# Reshaping a minibinder against an anti-sigma factor kinase

A histidine on a strand of the target, with a tyrosine and an arginine nearby, marked the site covered by this 79-residue helical minibinder. The target was an anti-sigma regulatory factor (a Ser/Thr protein kinase) from Streptomycetaceae. All structures and binding effects described here were predicted by computer, not measured at the bench.

Target: MPAANSESNQPGWYLVPTSPGFRLHLCVTAAAIAAVRRQVEDALREIAHPDTIAIVQLLMTELLTNALDACGSDAPVVVVLHASTTYIDLDVHDPDSSSLPAADTGMPDEWAVSGRGLPLVEALSTPPVRAEVTSLGKQIGCRIPNPAA

Starting binder: MSEEDKELMNELFEEFDKKNEDFEKEIKAKGLSKEEKVKEFKKFTQDFYDEQVKKGAPKKVVKKVLQHMGFIHFHELLQ

Predicted starting complex, target first:
Amino acid sequence: MPAANSESNQPGWYLVPTSPGFRLHLCVTAAAIAAVRRQVEDALREIAHPDTIAIVQLLMTELLTNALDACGSDAPVVVVLHASTTYIDLDVHDPDSSSLPAADTGMPDEWAVSGRGLPLVEALSTPPVRAEVTSLGKQIGCRIPNPAA
Amino acid sequence: MSEEDKELMNELFEEFDKKNEDFEKEIKAKGLSKEEKVKEFKKFTQDFYDEQVKKGAPKKVVKKVLQHMGFIHFHELLQ
Repeated sequence: MPAANSESNQPGWYLVPTSPGFRLHLCVTAAAIAAVRRQVEDALREIAHPDTIAIVQLLMTELLTNALDACGSDAPVVVVLHASTTYIDLDVHDPDSSSLPAADTGMPDEWAVSGRGLPLVEALSTPPVRAEVTSLGKQIGCRIPNPAA
Repeated sequence: MSEEDKELMNELFEEFDKKNEDFEKEIKAKGLSKEEKVKEFKKFTQDFYDEQVKKGAPKKVVKKVLQHMGFIHFHELLQ
């Protein structure tokens, strides 16, 4: 298991490359956020401008910080990044479903008011912010324009 | 969680992804309702849990694996 041991198969860090992008399972910590920023850079280096990458990294940090604040350290989080020639989609799943009952509903007013970092995400992404809450947790996602590289 | 637990989690993630590929192909071929898909997914995850615990995996590790996989695959299944 050559290169995977140092970057993709580390304990608590399960990376599935998707072309183009990735799905990453991690147990979130403040320290892990820097590693996720690096993974974003690696995935986007050849398909997005550095300014676009910086925006994606900023938004990923906001979404992960919100997940860490809501769920605590070591909580199970999934990061999904998908890139195209037109857009970059970033989604963060965390286990916090405290704003909704078990039934599926749209984004609640309480979530929109109580979400820290959402105004920044809305300012820097293509609206609307994607939000879904289920009995398993929530997914918060955004779309960032990817101008021609 | 211990480093050993996290290593086992990664092994179980990989195994779940392999089994889920077959599950998703089977479910897509059936044309099930949303409710029927939820029922099938719950059975699939319960079967995975039971198998791994029977093989000796700690229950807490298997539960966390299924939290991660439920987040991503449950949503996709309902699309």

Each design was made from, and compared with, the best so far, called the incumbent. Mutated residues always belong to the binder, and the residues they touch to the target.

## Glutamate in place of Met1, glutamine of Glu7, methionine of Asn10

Met1 grazed the target's Asp74, Glu7 rested on Pro11, and Asn10 hydrogen-bonded to the Gln10 backbone. Changing all three was computed to be highly unfavorable. No reliable pose emerged. Methionine cannot replace the amide's hydrogen bond, which may have contributed.

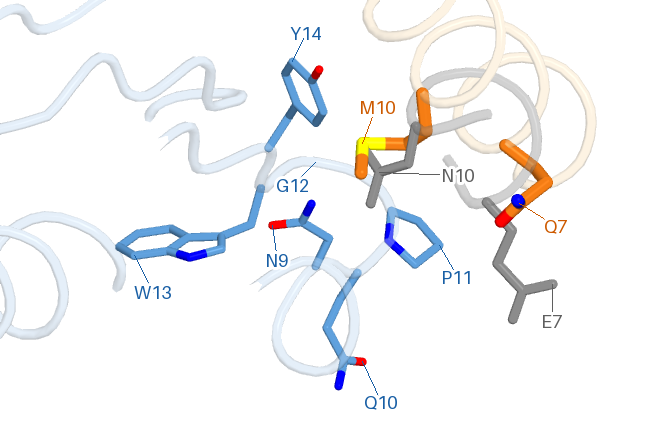
Methionine at 10 and glutamine at 7 near target Gln10 and Pro11, with old side chains gray, new ones orange and target residues blue. These views use one predicted model apiece and draw its polar contacts as dashes; the discussion ignores those that don't recur across predictions.

## Tyrosine in place of Asn10, leucine of His68

Asn10 bonded to the target's backbone, while His68 hydrogen-bonded to His25 and lay against Leu26, Pro76 and Val77. This design was predicted to bind worse. Its placement was uncertain, perhaps because two polar anchors changed at once.

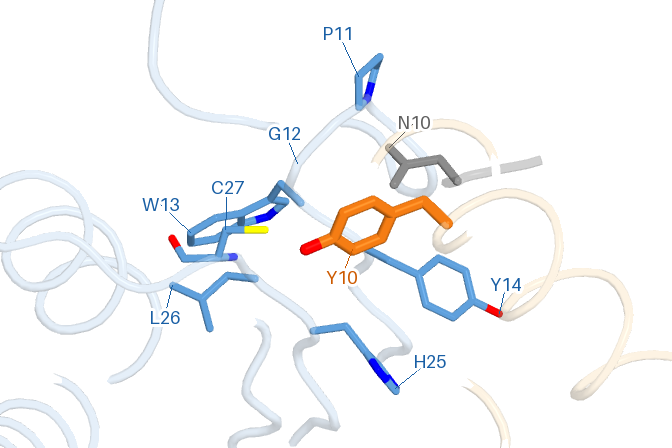
Tyrosine at 10 near target Pro11, Gly12 and Trp13.

## Tryptophan in place of Asp17, asparagine of Ile72, methionine of Phe74

Asp17 formed a salt bridge with target Arg23 and a hydrogen bond with Tyr14. Ile72 leaned on Arg23, Val80 and His93, and Phe74 on Leu136. The combination was predicted to be strongly deleterious. It gave no dependable complex; losing a charge pair and making a greasy contact polar were both plausible causes.

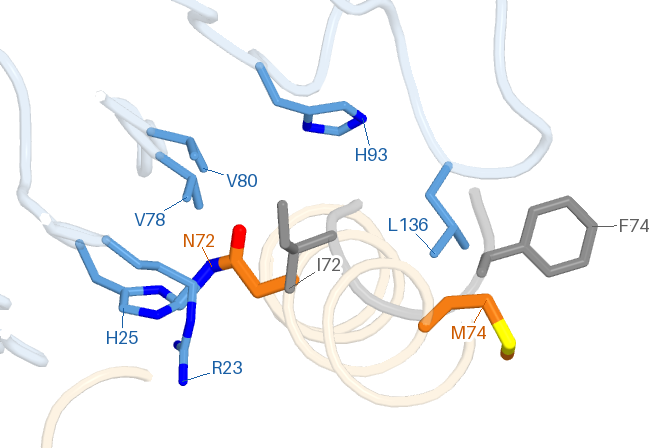
Asparagine at 72 and methionine at 74 near target Arg23, His93 and Leu136.

## Glutamine in place of Glu7, glycine of Phe13

Glu7 touched target Pro11, and the Phe13 ring lay against Tyr14 and His25. With both replaced, the modelled interaction got much weaker. The binder had no clear pose. Glycine removes the ring and loosens helices, though the mutations were not separated here.

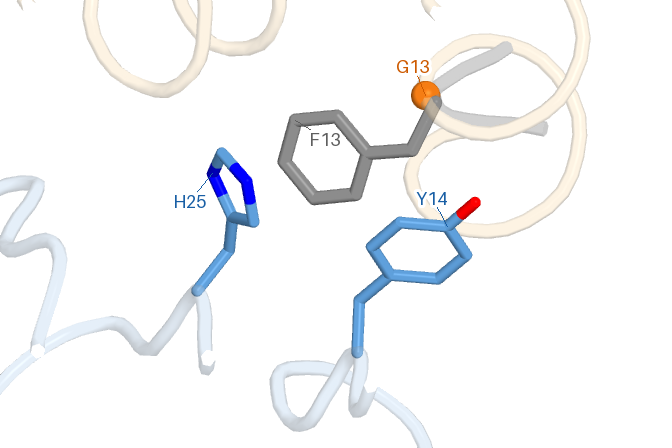
Glycine at 13, overlaid on the earlier pose, near target Tyr14 and His25.

## Proline in place of Glu14

Glu14, in the first helix, only brushed the target's Tyr14. Proline was predicted to be beneficial, and this design became the incumbent. Its ring packed on that tyrosine. Binder Lys6 gained a backbone hydrogen bond to Gly12 and contact with Cys27, and Asn10 reached Pro11, although His75 lost its bond to Glu132. Proline usually disrupts helices, but here it may have seated this one more closely.

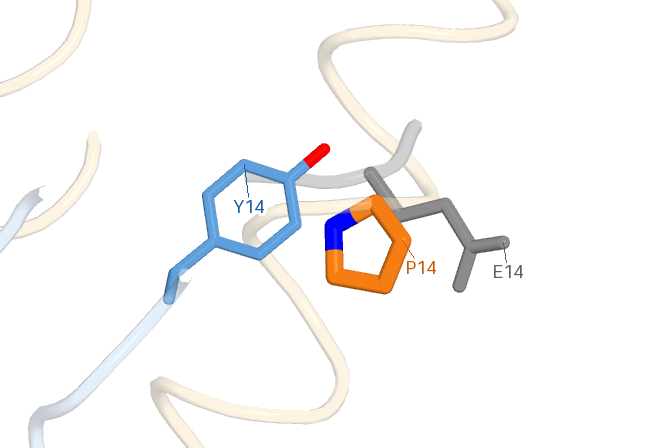
Proline at 14 beside target Tyr14.

## Phenylalanine in place of Lys6, threonine of Ile72

Lys6 paired with target Asp74 and touched Pro11, Gly12 and Cys27; Ile72 now met Arg23, Val78 and His93. The new design was predicted to bind far worse. Phenylalanine lost the salt bridge and Gly12, threonine lost His93, and other contacts with Pro11 and Leu136 disappeared. Either mutation could have been responsible.

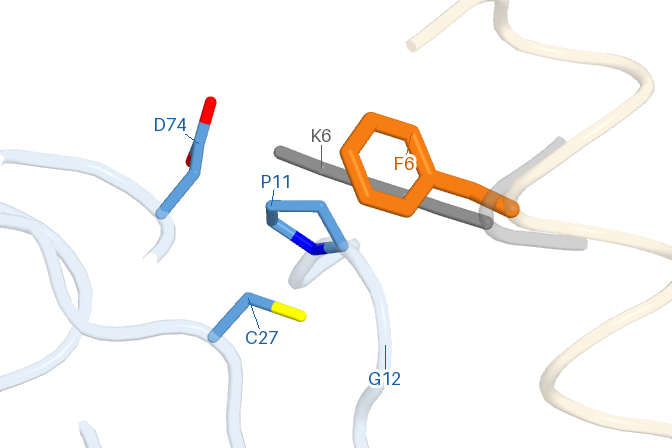
Phenylalanine at 6 near target Pro11, Cys27 and Asp74.

## Glutamine in place of Phe13

Phe13 rested on the target's Tyr14 and His25. Glutamine alone was predicted to be very harmful. No trustworthy pose remained, suggesting that a flexible amide was a poor substitute for a flat, nonpolar ring.

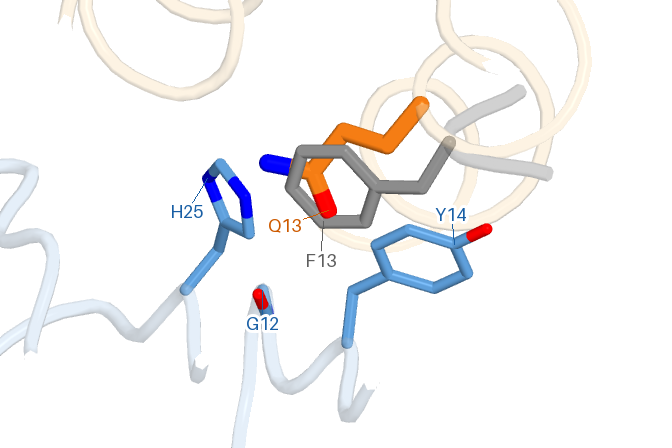
Glutamine at 13 near target Tyr14 and His25.

## Isoleucine in place of Met9, threonine of His75

Met9 contacted target Cys27, while His75 skimmed Glu132, Thr134 and Gln139. These mutations were computed to be strongly unfavorable. The complex could not be placed reliably. Both new residues branch near the backbone, which may have strained their helices.

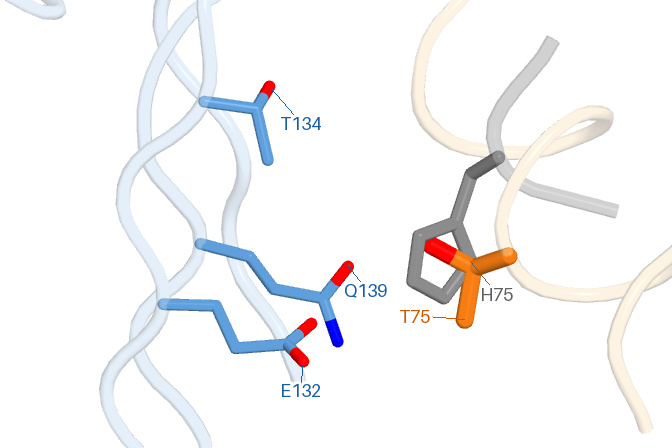
Threonine at 75 near target Glu132, Thr134 and Gln139.

## Methionine in place of Ile72

Ile72 nestled against target Arg23, Val78 and His93. Methionine made the modelled interaction much weaker. It kept only Arg23, so a long, unbranched chain apparently fitted poorly despite being hydrophobic.

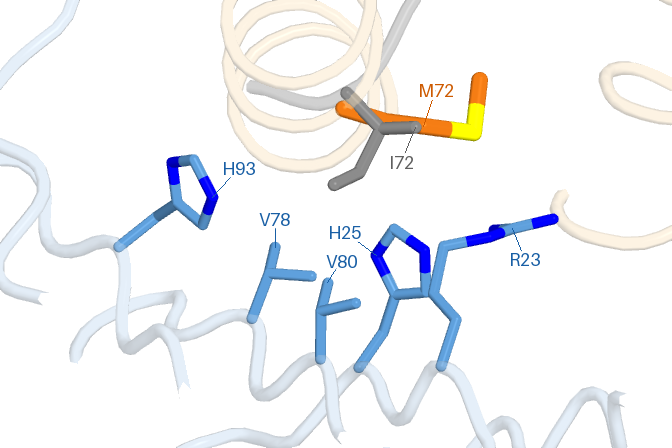
Methionine at 72 near target Arg23, Val78 and His93.

## Leucine in place of Phe13

Leucine offered nonpolar bulk where Phe13 met target Tyr14 and His25. It was predicted to be highly deleterious. The pose became uncertain, implying that greasiness without the ring's shape was insufficient.

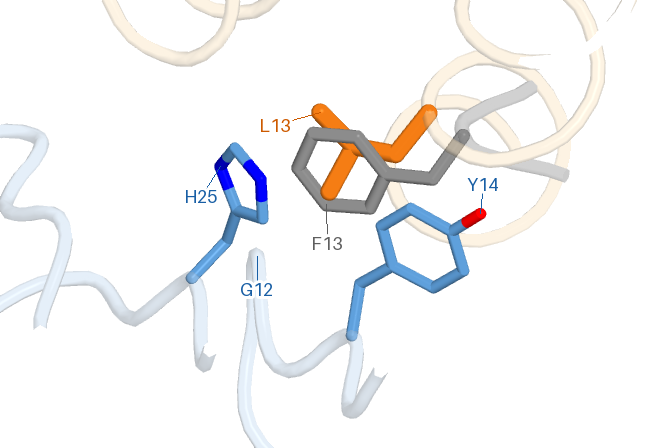
Leucine at 13 near target Tyr14 and His25.

## Tyrosine in place of Pro14, aspartate of His68, asparagine of His73

Pro14 lay on the target's Tyr14, His68 engaged His25, Leu26 and Pro76, and His73 grazed Arg23. Together the mutations were predicted to be harmful. The binder shifted: its new tyrosine still met the target's, but aspartate touched only Val78 and asparagine nothing steadily. Binder Gln67 gained Leu136, probably too little to offset the lost His25 bond and contacts around Pro11 and Cys27.

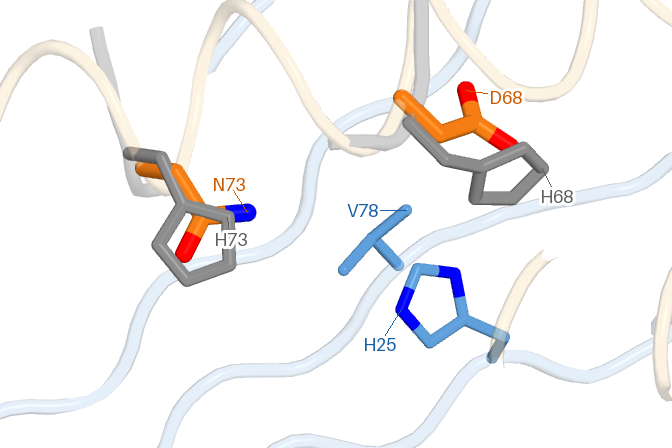
Aspartate at 68 and asparagine at 73, with the old binder overlaid on the new pose, near target His25 and Val78.

## Tryptophan in place of His73

His73 made only glancing contact with target Arg23. With tryptophan there, the binder was predicted to bind worse. The larger ring found no steady partner, and the contacts did not explain the decline.

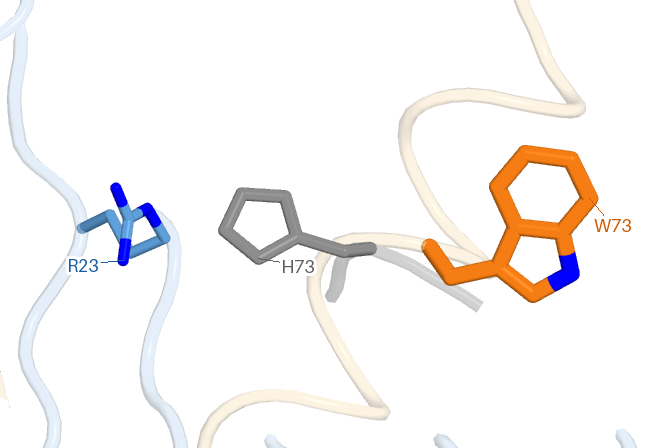
Tryptophan at 73 near target Arg23.

## Alanine in place of Phe13

Alanine trimmed the side chain facing target Tyr14 and His25 to a methyl group. This was computed to be very unfavorable. No convincing pose survived. Since alanine suits helices, the missing ring was the likelier cause.

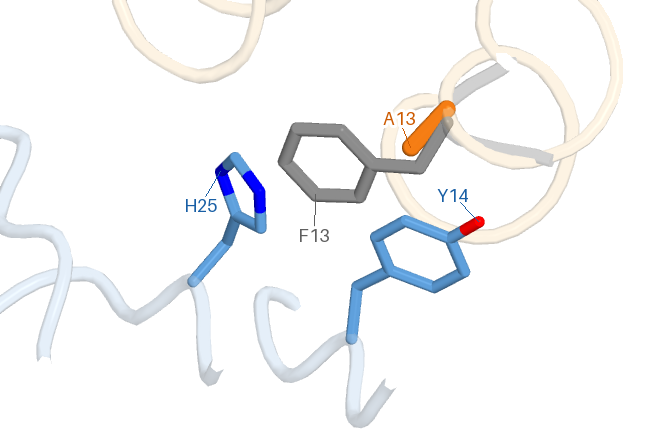
Alanine at 13, overlaid on the earlier pose, near target Tyr14 and His25.

## Lysine in place of Glu11, valine of Ile72

Glu11 had no steady partner, whereas Ile72 touched target Arg23, Val78 and His93. The pair was predicted to be helpful and was carried forward. Valine, branched and nonpolar like isoleucine, kept all three contacts. Lysine made none, and binder Phe74 lost Leu136, so the source of the gain was unclear.

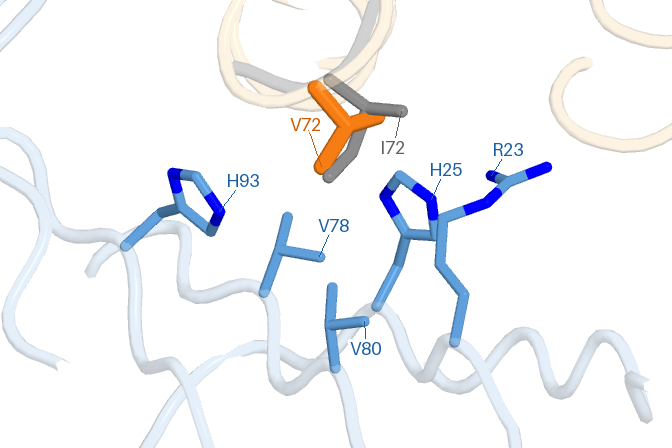
Valine at 72 near target Arg23, Val78 and His93.

## Glutamate in place of Phe74

By now Phe74 merely skimmed target Ser135. With glutamate the modelled interaction got stronger, giving a new incumbent. The carboxylate hydrogen-bonded to Ser135, while binder His75 gained packing on His93 and a bond to Gln139. A hydrogen-bond acceptor seemed to suit this loop better than an underused ring.

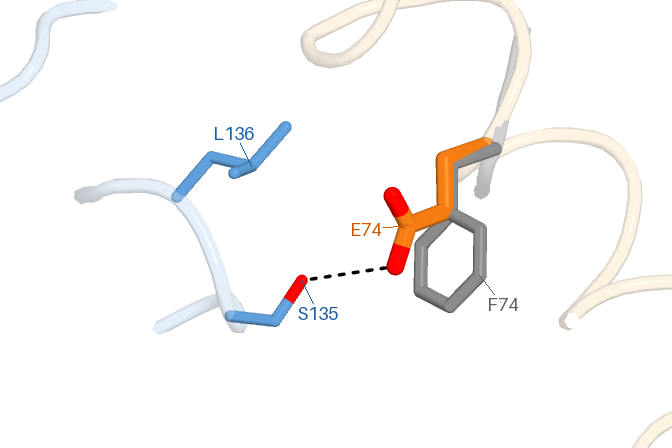
Glutamate at 74 near target Ser135 and Leu136.

## Histidine in place of Phe13

Histidine kept an aromatic ring where Phe13 touched target Tyr14 and His25. The design was predicted to bind much worse. It lacked a reliable pose; this ring was presumably too small or too polar.

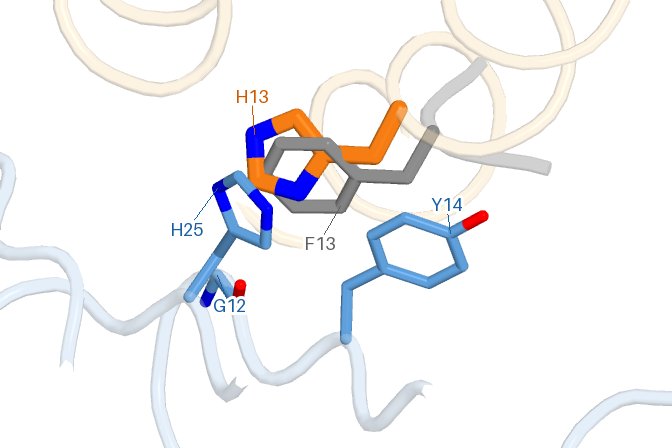
Histidine at 13 near target Tyr14 and His25.

## Serine in place of Thr45, glutamate of Lys59, phenylalanine of His73

Thr45 and Lys59 had no lasting target contact, and His73 barely reached Arg23. The trio was computed to be favorable and replaced the incumbent. None of the new residues touched the target steadily, suggesting an indirect effect. Binder Glu74 added hydrogen bonds to Thr134 and the Leu136 backbone, while Met69 lost Tyr14, Phe71 its bond to His93, and His75 its bond to Gln139.

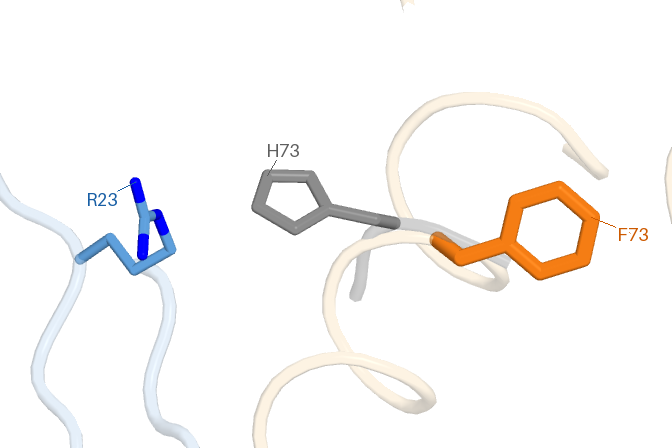
Phenylalanine at 73 near target Arg23.

## Valine in place of Met1, phenylalanine of Gln67, tryptophan of Phe71

Met1 grazed target Asp74, Gln67 rested on Pro76, and Phe71 lay among Pro76, Val78, His93, Asp94, Pro95 and Leu136. These mutations were predicted to be severely deleterious. The pose shifted, with the new phenylalanine taking much of Phe71's site and tryptophan moving toward Arg23 and Val80. Valine reached Pro11, but binder Lys6 lost its salt bridge, Gly12 and Cys27. The added bulk may have pushed the helices out of register.

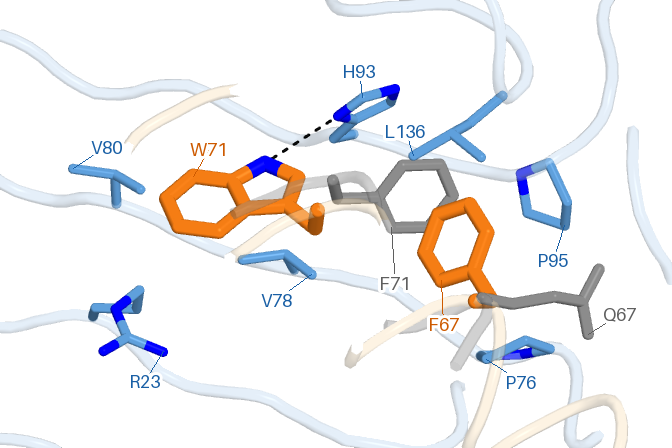
Tryptophan at 71 and phenylalanine at 67 near target Arg23, Pro76, His93 and Leu136.

## The resulting design and what the target wants

The overall best carried Lys11, Pro14, Ser45, Glu59, Val72, Phe73 and Glu74. It had a confidently modelled interface and was predicted to bind far better than the start.

Final binder: MSEEDKELMNKLFPEFDKKNEDFEKEIKAKGLSKEEKVKEFKKFSQDFYDEQVKKGAPEKVVKKVLQHMGFVFEHELLQ

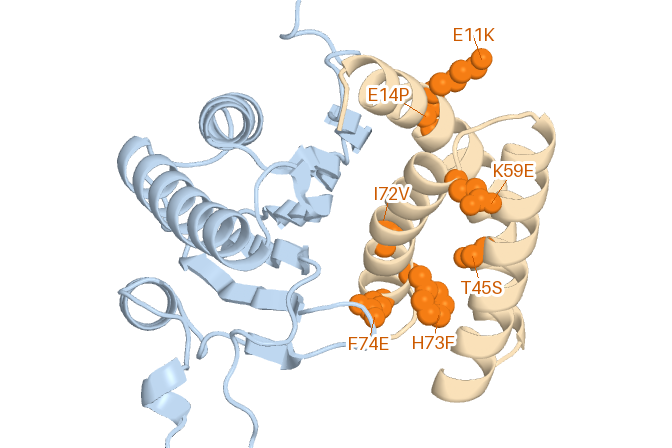
The final complex, with target pale blue, binder pale orange and side chains that differ from the start as orange spheres.

On the binder's first helix, the predictions favored phenylalanine at 13 against target Tyr14 and His25; smaller, aliphatic and polar replacements all fared badly. Proline at 14 added packing on the same tyrosine. Binder Lys6 and Asp17 supplied salt bridges to Asp74 and Arg23, and Asn10 bonded to the target's backbone, although these were changed only in combinations.

On the third helix, the favored designs kept His68 bonded to target His25 and Phe71 packed near His93 and Pro95. They had a branched, nonpolar residue at 72 and glutamate at 74 for the Thr134–Leu136 loop. The predictions argued against methionine at 72, tryptophan at 73, and combinations that removed polar anchors or crowded positions 67 and 71 with larger rings.